The starting design is an antibody Fv, made of a VH and a VL chain, for which modelling finds no reliable position on its target, a PqqD family protein from Alicyclobacillus. All structures and binding effects here are computed predictions, not experimental findings.

Target sequence: MNLTQYYRWNENVEAIEMEGQWVILHAEHNTVTKLNETGGFIWSLLQKGQDVNLIVDTVTEKFGVNRLQAQTDVEAFLSQLEQVDVIVSDD

Starting design: VH: EVQLVESGGGLVQPGGSLRLSCAASGFTISSHDIHWVRQAPGKGLEWVASIDPEFGTTSYADSVKGRFTISADTSKNTAYLQMNSLRAEDTAVYYCARDGGEEGGFLNYLYLAYWGQGTLVTVSS VL: DIQMTQSPSSLSASVGDRVTITCRASQSISSVLAWYQQKPGSAPSLLIYSANKLQSGVPSRFSGSRSGTDFTLTISSLQPEDFATYYCQQVNLGLRYTFGQGTKVEIK

Predicted starting complex, target first:
């Protein structure tokens, strides 16, 4: 994954935060995706226009984890979100 | 290795109560959705309840609302199904199941990737 | 509540046949669909998630697809070990899960 890549929410999703819990509806596909706490945090960062490097740094700092492991997990997560079409790459 | 072991099934009279346990190992239940699914003898699968222990949110099938309560004790890595006002129609094998999220992953997928062996509940006079 | 209608309820087929099972949500506003296999005396196991993604360890002869409100499980070349009952599953926006009534597959 290109670490300088930007991602944004797909225009066809509606995301609902309920008491810290994120649930994402893809209105075109009628699919529902539920995020855990860390996933919801990353999901919220996508609105701030951060590239993958900055997202990894922010996750590493917030959760106090090994950066290489955080990078692997963030990349896998973003890939999963792209596969279900709830995010798109942004140049 | 992810394992789910149900216990607490047995014979109970109509109107009685029973508490099922789902002991989890190989993952931390606070990070995953836990479900109860039942199957009456010779019948199909029926989803009963779910809990997200991280947020404390629960969902129930209409057939059990007000009678059953799902809960979790994260210190024991165990989920529970408290069943009250039992009826003959509640007779089933009760399975505990976990969502498809990877340990350390960030999605709780809305499908049931891991299942226990089931525990039989018989409600009979 | 939303019911999932599977068809057929049962079928018989020969080894090597292509088998198709359909699941339709009545007026579904959610379509996170999974398919499960249950062999006699065993707990169900996940085959397909997100309508068309194969669970790890599932043979490639299994596939899932969607056309409008119809969701399809296909076994491209039926094997003797595929004798089982198959269930579809969806979840609605209230995070309530629903299974189809099941399809029993018998090998001729």
């Amino acid at each position: 994954m290109n670490l300088t890549q930007y991602y944004r929410w797909n225009e066809n999703v509606e995301a609902i935060e309920m008491e810290g819990q994120w649930v994402i509806l893809h209105a075109e596909h009628n699919t529902v995706t539920k995020l855990n706490e860390t996933g919801g945090f990353i999901w919220s960062l996508l609105q701030k226009g951060q590239d993958v490097n900055l997202i990894v740094d922010t996750v590493t700092e917030k959760f106090g984890v090994n950066r290489l492991q955080a990078q692997t997990d963030v990349e896998a997560f973003l890939s999963q979100l792209e596969q279900v079409d709830v995010i798109v790459s942004d140049d | 290795e992810v394992q789910l072991v149900e216990s607490g099934g047995g014979l109970v009279q109509p109107g009685g109560s029973l508490r099922l346990s789902c002991a989890a190992s190989g993952f931390t239940i606070s990070s995953h959705d836990i479900h109860w699914v039942r199957q009456a003898p010779g019948k199909g699968l029926e989803w009963v309840a779910s809990i997200d222990p991280e947020f404390g949110t629960t969902s129930y099938a209409d057939s059990v609302k007000g009678r059953f309560t799902i809960s979790a004790d994260t210190s024991k890595n165990t989920a529970y199904l408290q069943m009250n006002s039992l009826r003959a129609e509640d007779t089933a094998v009760y399975y505990c199941a976990r969502d498809g999220g990877e340990e350390g992953g960030f999605l709780n997928y809305l499908y049931l990737a891991y299942w226990g062996q089931g525990t039989l509940v018989t409600v009979s006079s | 509540d939303i019911q999932m209608t599977q068809s057929p309820s049962s079928l018989s087929a020969s080894v090597g046949d292509r088998v198709t099972i359909t699941c339709r949500a009545s007026q579904s506003i959610s379509s996170v669909l999974a398919w499960y296999q249950q062999k006699p005396g065993s707990a169900p196991s996940l085959l397909i998630y997100s309508a068309n993604k194969l669970q790890s360890g599932v043979p490639s002869r299994f596939s899932g697809s969607r056309s409008g409100t119809d969701f399809t499980l296909t076994i491209s070349s039926l094997q003797p070990e595929d004798f089982a009952t198959y269930y579809c599953q969806q979840v609605n926006l209230g995070l309530r899960y629903t299974f189809g009534q099941g399809t029993k597959v018998e090998i001729k």

Binder residues carry a VH or VL prefix, and residues without one belong to the target. Numbering runs sequentially along each chain rather than following an antibody scheme.

## VH D52S

VH D52 lies in CDR-H2, with no contacts that can be trusted in the starting model. Does VH D52S make the antibody bind better?

Yes, predicted binding goes up, and the mutation is kept. The serine hydrogen-bonds to Q21 and K34, both on target strands, which suggests that a small, neutral hydroxyl fits here better than a carboxylate.

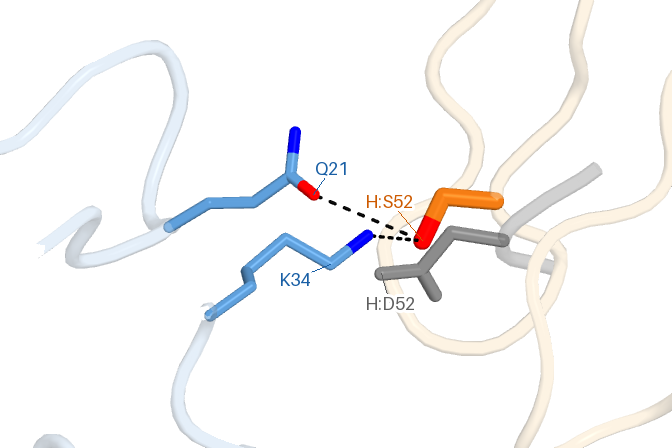
VH D52S beside Q21 and K34, with the old side chain in gray, the new one in orange and target residues in blue. Here and below, any dashes link polar atoms that lie close in one sampled model; only those that persist from model to model count as bonds in the text.

## VH G105S

In CDR-H3, VH G105 hydrogen-bonds to N36 through its backbone. Would VH G105S count as affinity maturation?

Yes, computed affinity rises, and this becomes the best design so far. The serine only grazes N36 and Q80, and VH L107 loses its packing against L81, so the contacts do not explain the gain.

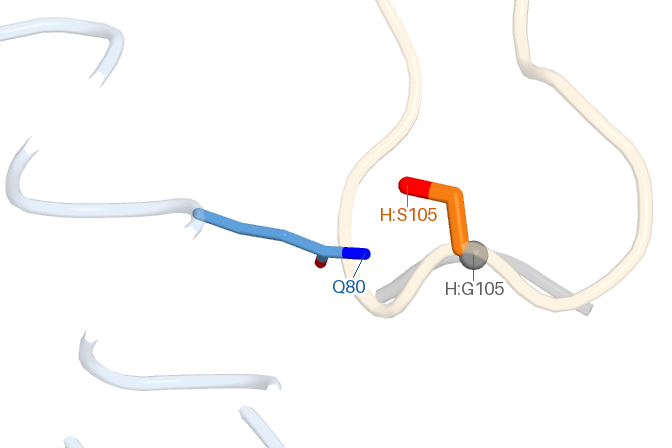
VH G105S shown with Q80.

## VH F55L with VH F106I

VH F55 in CDR-H2 rests against G20, Q21, N36 and E37. VH F106 in CDR-H3 lies against N36, T38, D73 and F77, while its backbone hydrogen-bonds to Q80 and to the backbone of N36. Do VH F55L and VH F106I together improve affinity?

No, predicted affinity drops sharply, and neither is kept. The model can no longer place the antibody reliably. Removing both aromatic rings probably costs important packing, though this design cannot apportion the blame.

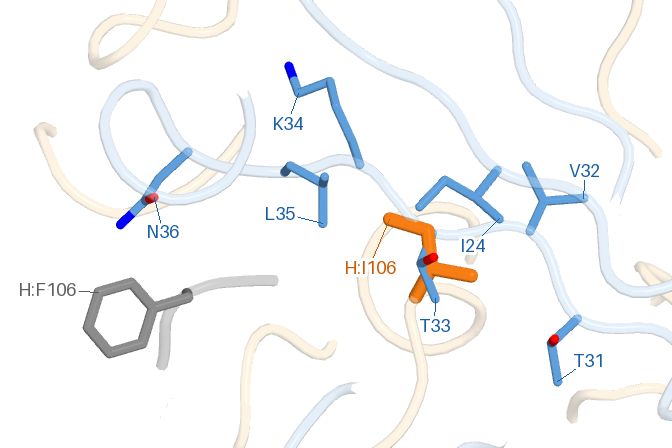
VH F106I laid onto the earlier design's pose, with I24 and the stretch from T31 to N36.

## VH L107F with VL S50L

VH L107 in CDR-H3 packs against T33 and L35, while VL S50 in CDR-L2 just brushes H29, N30 and T31. How does binding shift, if at all, with VH L107F and VL S50L?

It shifts downward in the model, and both are discarded. The phenylalanine keeps T33 but trades L35 for Q80 and L81, and the new leucine only skims T31. The ring may be too bulky, or the leucine ill suited to polar neighbours.

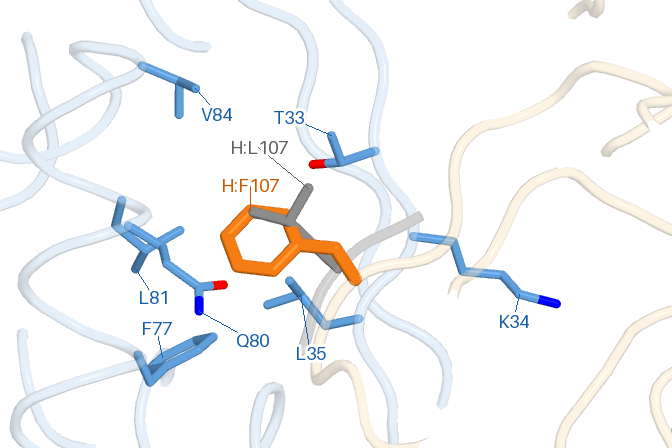
VH L107F among T33, L35, F77, Q80 and L81.

## VH N108V

VH N108 in CDR-H3 forms a backbone-to-backbone hydrogen bond with K34. Does VH N108V tighten binding?

No, predicted binding stays about the same, so the asparagine remains. Valine preserves the backbone bond and adds packing against K34 and N36. Elsewhere, VH L107 gains F77, and VH L110 and VL L95 gain K34, but VH Y109 loses T33, and VL A51 and VL R66 let go of N30. These changes may cancel out.

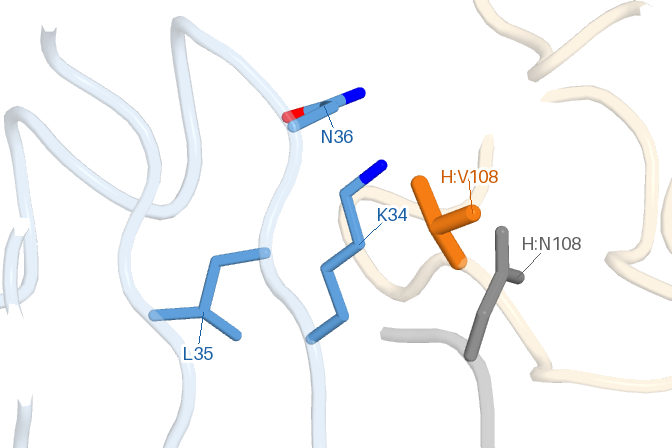
VH N108V next to K34, L35 and N36.

## VH F106I

VH F106 packs against N36 and the helical residues T38, D73 and F77. Would VH F106I on its own mature affinity?

No, it severely erodes predicted affinity and is rejected. Isoleucine holds the backbone bond to N36 and still touches N36 and F77, but loses T38, D73 and the bond to Q80. A short, branched side chain apparently cannot reach as far among the helices as the ring.

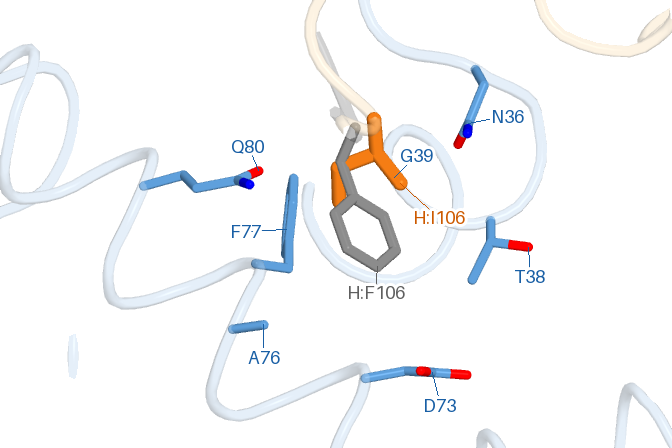
VH F106I with N36, T38, D73, F77 and Q80.

## VH F55I

The ring of VH F55 spans G20, Q21, N36 and E37. Does affinity improve with VH F55I?

No, computed affinity falls steeply, and the phenylalanine stays. Isoleucine reaches only Q21, and neighbouring VH E54 loses its packing against N36 and its hydrogen bond to the E37 backbone. Being hydrophobic seems insufficient here, as bridging these separate stretches of the target probably takes a broad, flat side chain.

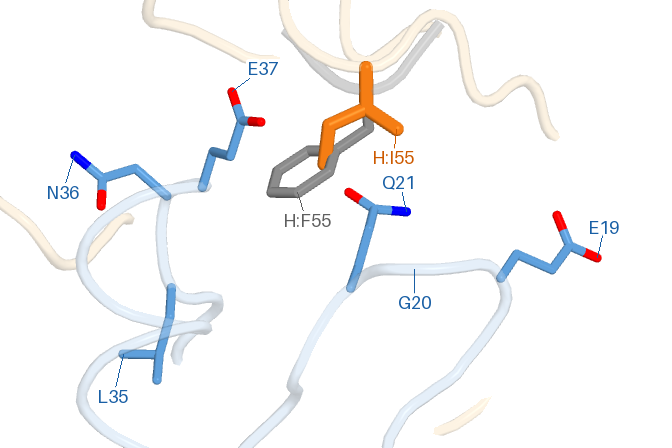
VH F55I facing G20, Q21, N36 and E37.

## VH G104I

VH G104 in CDR-H3 makes no lasting contact with the target. Which way, if any, does VH G104I move binding?

Predicted binding moves down, so the glycine is retained. Isoleucine hardly meets Q80, although VH L107 gains V84 and VH N108 gains packing against K34. The contacts leave the decline unexplained; perhaps the loop needs the backbone freedom of glycine.

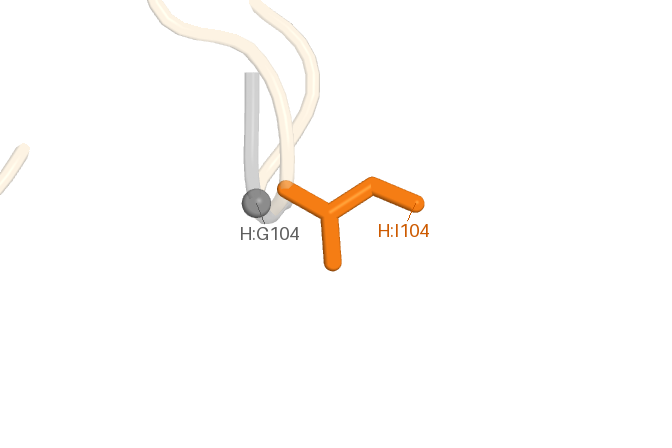
VH G104I, with no target residue near enough to be drawn.

## VH F106L with VH N108V

VH F106 touches N36, T38, D73 and F77, and VH N108 pairs with the K34 backbone. Do VH F106L and VH N108V make the antibody bind better?

No, it is predicted to bind worse, and the pair is dropped. The backbone bonds to N36 and K34 survive, and valine packs against K34. Leucine meets N36, G39 and F77 but misses T38, D73 and Q80. Since the valine alone makes little difference, the missing ring is the likely cause.

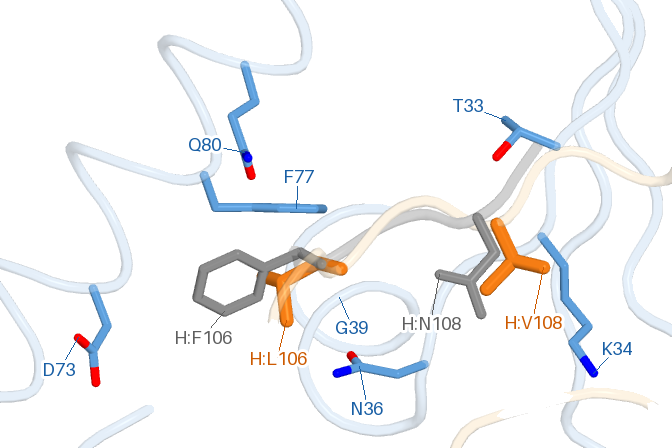
VH F106L and VH N108V with K34, N36, G39, D73 and F77.

## VL L93I

VL L93 in CDR-L3 sits against the hydrophobic I16, V23 and L25. Is VL L93I an affinity-maturing mutation?

No, modelled affinity stays roughly flat, and the leucine remains. Isoleucine covers the same residues and adds E14, so this patch appears to accept either shape.

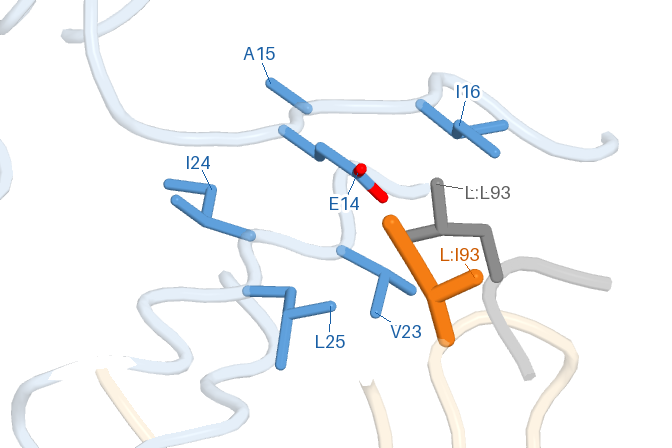
VL L93I beside E14, I16, V23 and L25.

## VH F106Y

VH F106 lies against N36, T38, D73 and F77, with backbone bonds to N36 and Q80. Does VH F106Y, which adds a hydroxyl to the ring, improve affinity?

Yes, predicted affinity improves, and the tyrosine is carried forward. It loses the Q80 bond but keeps the other contacts and extends to G39 and I42. VH L107 also gains F77, and VH Y109 gains V84. No hydrogen bond from the hydroxyl appears, so fuller packing among the helices is the likelier explanation.

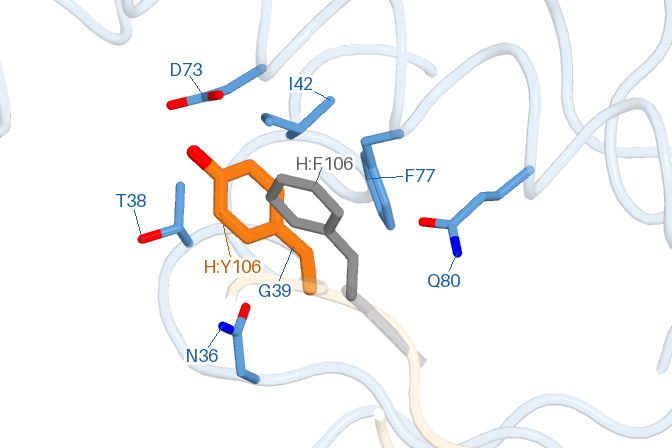
VH F106Y among N36, T38, G39, I42, D73 and F77.

## VH F55N with VL G94W

VH F55 covers G20, Q21, N36 and E37, while VL G94 in CDR-L3 lightly brushes M18. What happens to binding with VH F55N and VL G94W?

It weakens in the model, and neither is adopted. Asparagine only grazes E19 and Q21, while tryptophan packs against I16. VH E54 gains packing against E37, VH T57 exchanges its E19 packing and Q21 bond for a bond to E19, and VL A51 loses N30. Losing the VH F55 ring plausibly hurts again, but the tryptophan's effect cannot be separated.

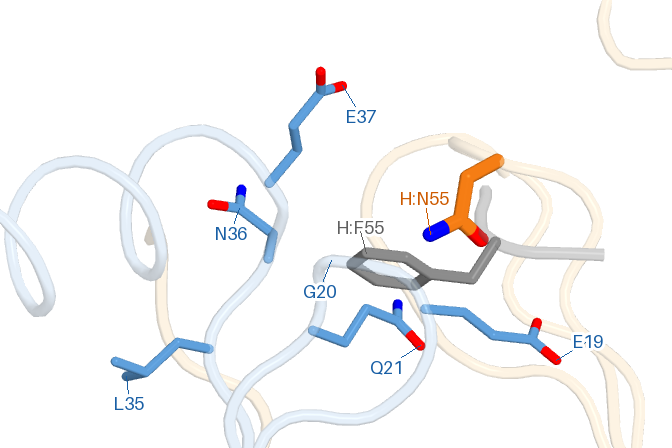
VH F55N with E19, G20, Q21, N36 and E37.

## VH L107I with VH N108V

VH L107 now touches T33, L35, F77 and L81, and VH N108 bonds to the K34 backbone. Do VH L107I and VH N108V strengthen binding?

Yes, predicted binding goes up, and both join the best design so far. Isoleucine packs against T33, F77 and Q80, while valine keeps the backbone bond and packs against K34 and N36. VH S105 gains a backbone bond to N36, VH Y106 reaches V74 and VL S31 meets T31. In exchange, VH E54 and VH Y106 lose packing against N36, and VH Y109 loses V84.

Both new residues branch at the beta carbon, which favors an extended backbone and may suit pairing with the target's strand. Neither can take sole credit.

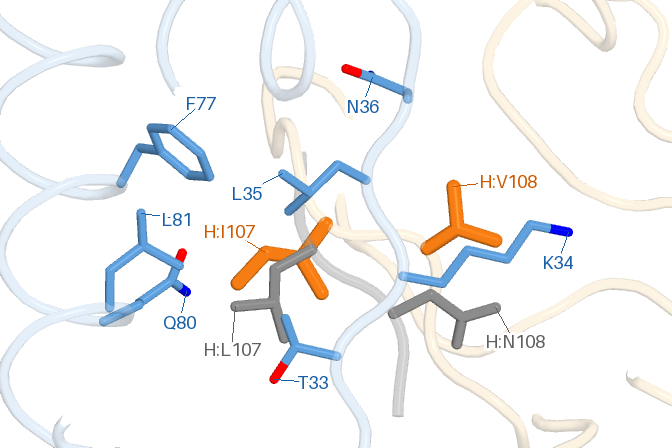
VH L107I and VH N108V with T33, K34, N36, F77 and Q80.

## VH Y106F

VH Y106 is surrounded by T38, G39, I42, D73, V74 and F77. With its neighbours changed, would the reversal VH Y106F mature affinity?

No, it erodes computed affinity, and the tyrosine stays. Phenylalanine retains most contacts but packs against N36 and no longer V74. This supports the idea that tyrosine's extra reach matters.

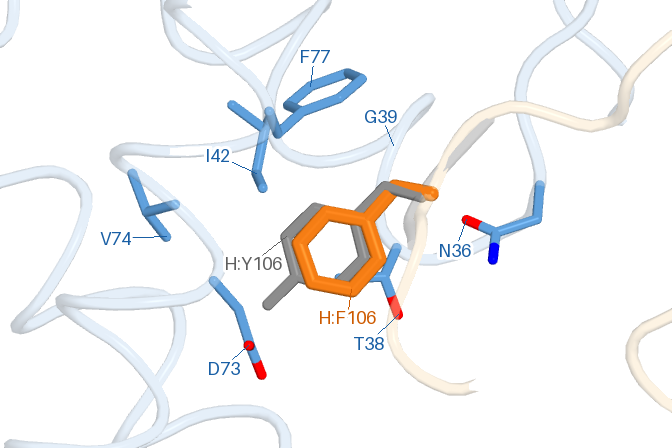
VH Y106F among N36, T38, I42, D73, V74 and F77.

## VH S105G

VH S105 hydrogen-bonds to N36 through its backbone. Does VH S105G, restoring the original glycine, improve affinity?

Yes, predicted affinity improves, and glycine is carried forward. The backbone bond persists, VH S31 in CDR-H1 gains packing against N36, and VH T57 loses its bond to Q21. Serine is favored before VH positions 106 to 108 change and glycine afterward, so the preference seems to depend on the surrounding loop.

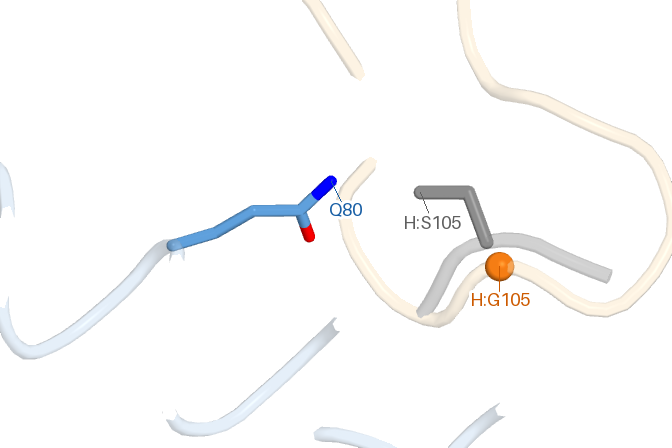
VH S105G shown with Q80.

## VH L110I

VH L110 in CDR-H3 leans on the strand residues V32 and K34. How does binding respond, if at all, to VH L110I?

Predicted binding shifts downward, so the leucine is kept. Isoleucine makes no stable contact with the target, and VH S31 loses N36. Moving the branch closer to the backbone probably draws the side chain away from the strand.

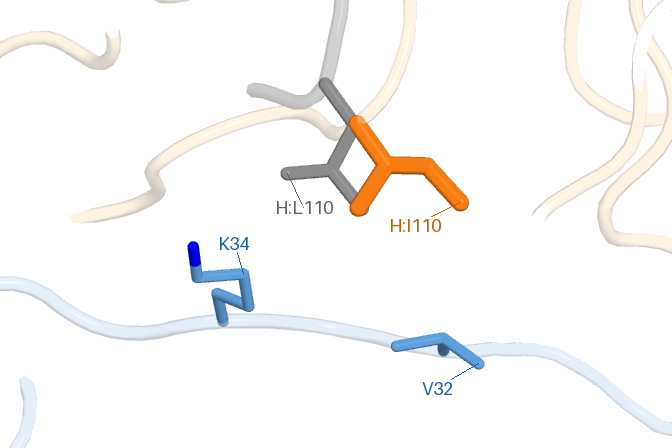
VH L110I beside V32 and K34.

## VH G105H

VH G105 meets the target through its backbone bond to N36. Does VH G105H make the antibody bind better?

No, it binds worse in the model, and glycine remains. Histidine keeps that bond but adds no contact, and VH S31 again loses N36. Its bulk may disturb the loop without offering anything in return.

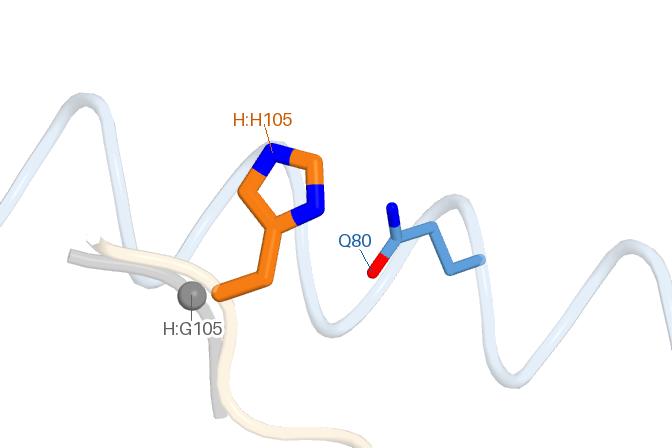
VH G105H shown with Q80.

## VH Y106N

VH Y106 pairs with the N36 backbone and nestles among T38, G39, I42, D73, V74 and F77. Would VH Y106N be an affinity-maturing mutation?

No, predicted affinity erodes heavily, and the mutation is rejected. Asparagine keeps the backbone pairing, adds a hydrogen bond to N36 and packs against N36, T38, G39 and F77, but loses I42, D73 and V74. The added polar bond apparently cannot replace the ring's packing.

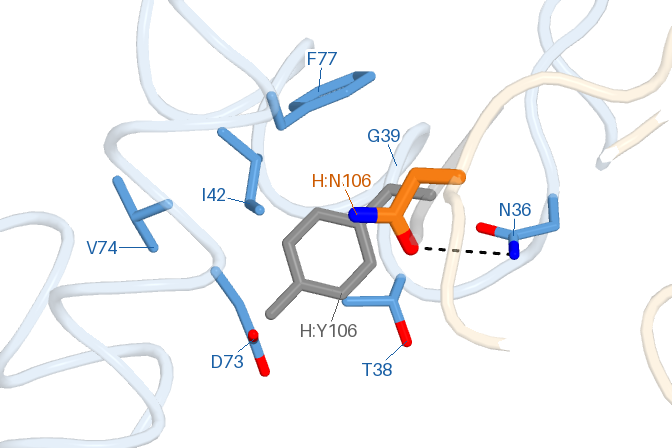
VH Y106N with N36, T38, G39, I42, D73, V74 and F77.

## What the target wants

The best design overall carries VH D52S, VH F106Y, VH L107I and VH N108V, with VL unchanged. It has a confidently modelled interface and is predicted to bind far better than the starting design.

Final design: VH: EVQLVESGGGLVQPGGSLRLSCAASGFTISSHDIHWVRQAPGKGLEWVASISPEFGTTSYADSVKGRFTISADTSKNTAYLQMNSLRAEDTAVYYCARDGGEEGGYIVYLYLAYWGQGTLVTVSS VL: DIQMTQSPSSLSASVGDRVTITCRASQSISSVLAWYQQKPGSAPSLLIYSANKLQSGVPSRFSGSRSGTDFTLTISSLQPEDFATYYCQQVNLGLRYTFGQGTKVEIK

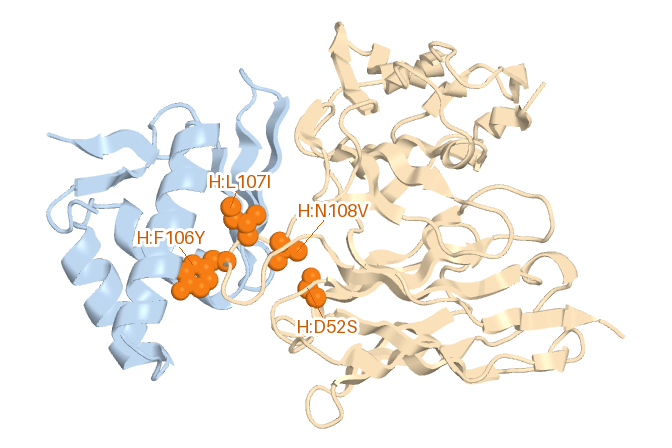
The whole final complex, with the target in pale blue, the binder in pale orange and side chains that differ from the start as orange spheres.

The predictions favor a CDR-H3 that pairs its backbone with K34 and N36 and sets an aromatic ring among the neighbouring helices. At VH 106, tyrosine does best of the residues tried, ahead of phenylalanine. Beside it, they favor VH I107 and VH V108 as a pair, glycine at VH 104, leucine at VH 110 and a small residue at VH 105, preferably glycine in this final loop.

In CDR-H2, they favor phenylalanine at VH 55, spanning G20, Q21, N36 and E37, and serine at VH 52. K34 is a hub of the modelled interface: its charged tip meets VH S52 and forms a salt bridge with VH D33, while VH V108, VH L110 and VL L95 pack against the residue. CDR-L1 adds contacts along N30 to V32, and VL 93 tolerates leucine or isoleucine.

The predictions argue most strongly against replacing the rings at VH 55 and VH 106 with aliphatic or small polar side chains. They also discourage bulk at VH 104 and VH 105, and even the modest change from leucine to isoleucine at VH 110.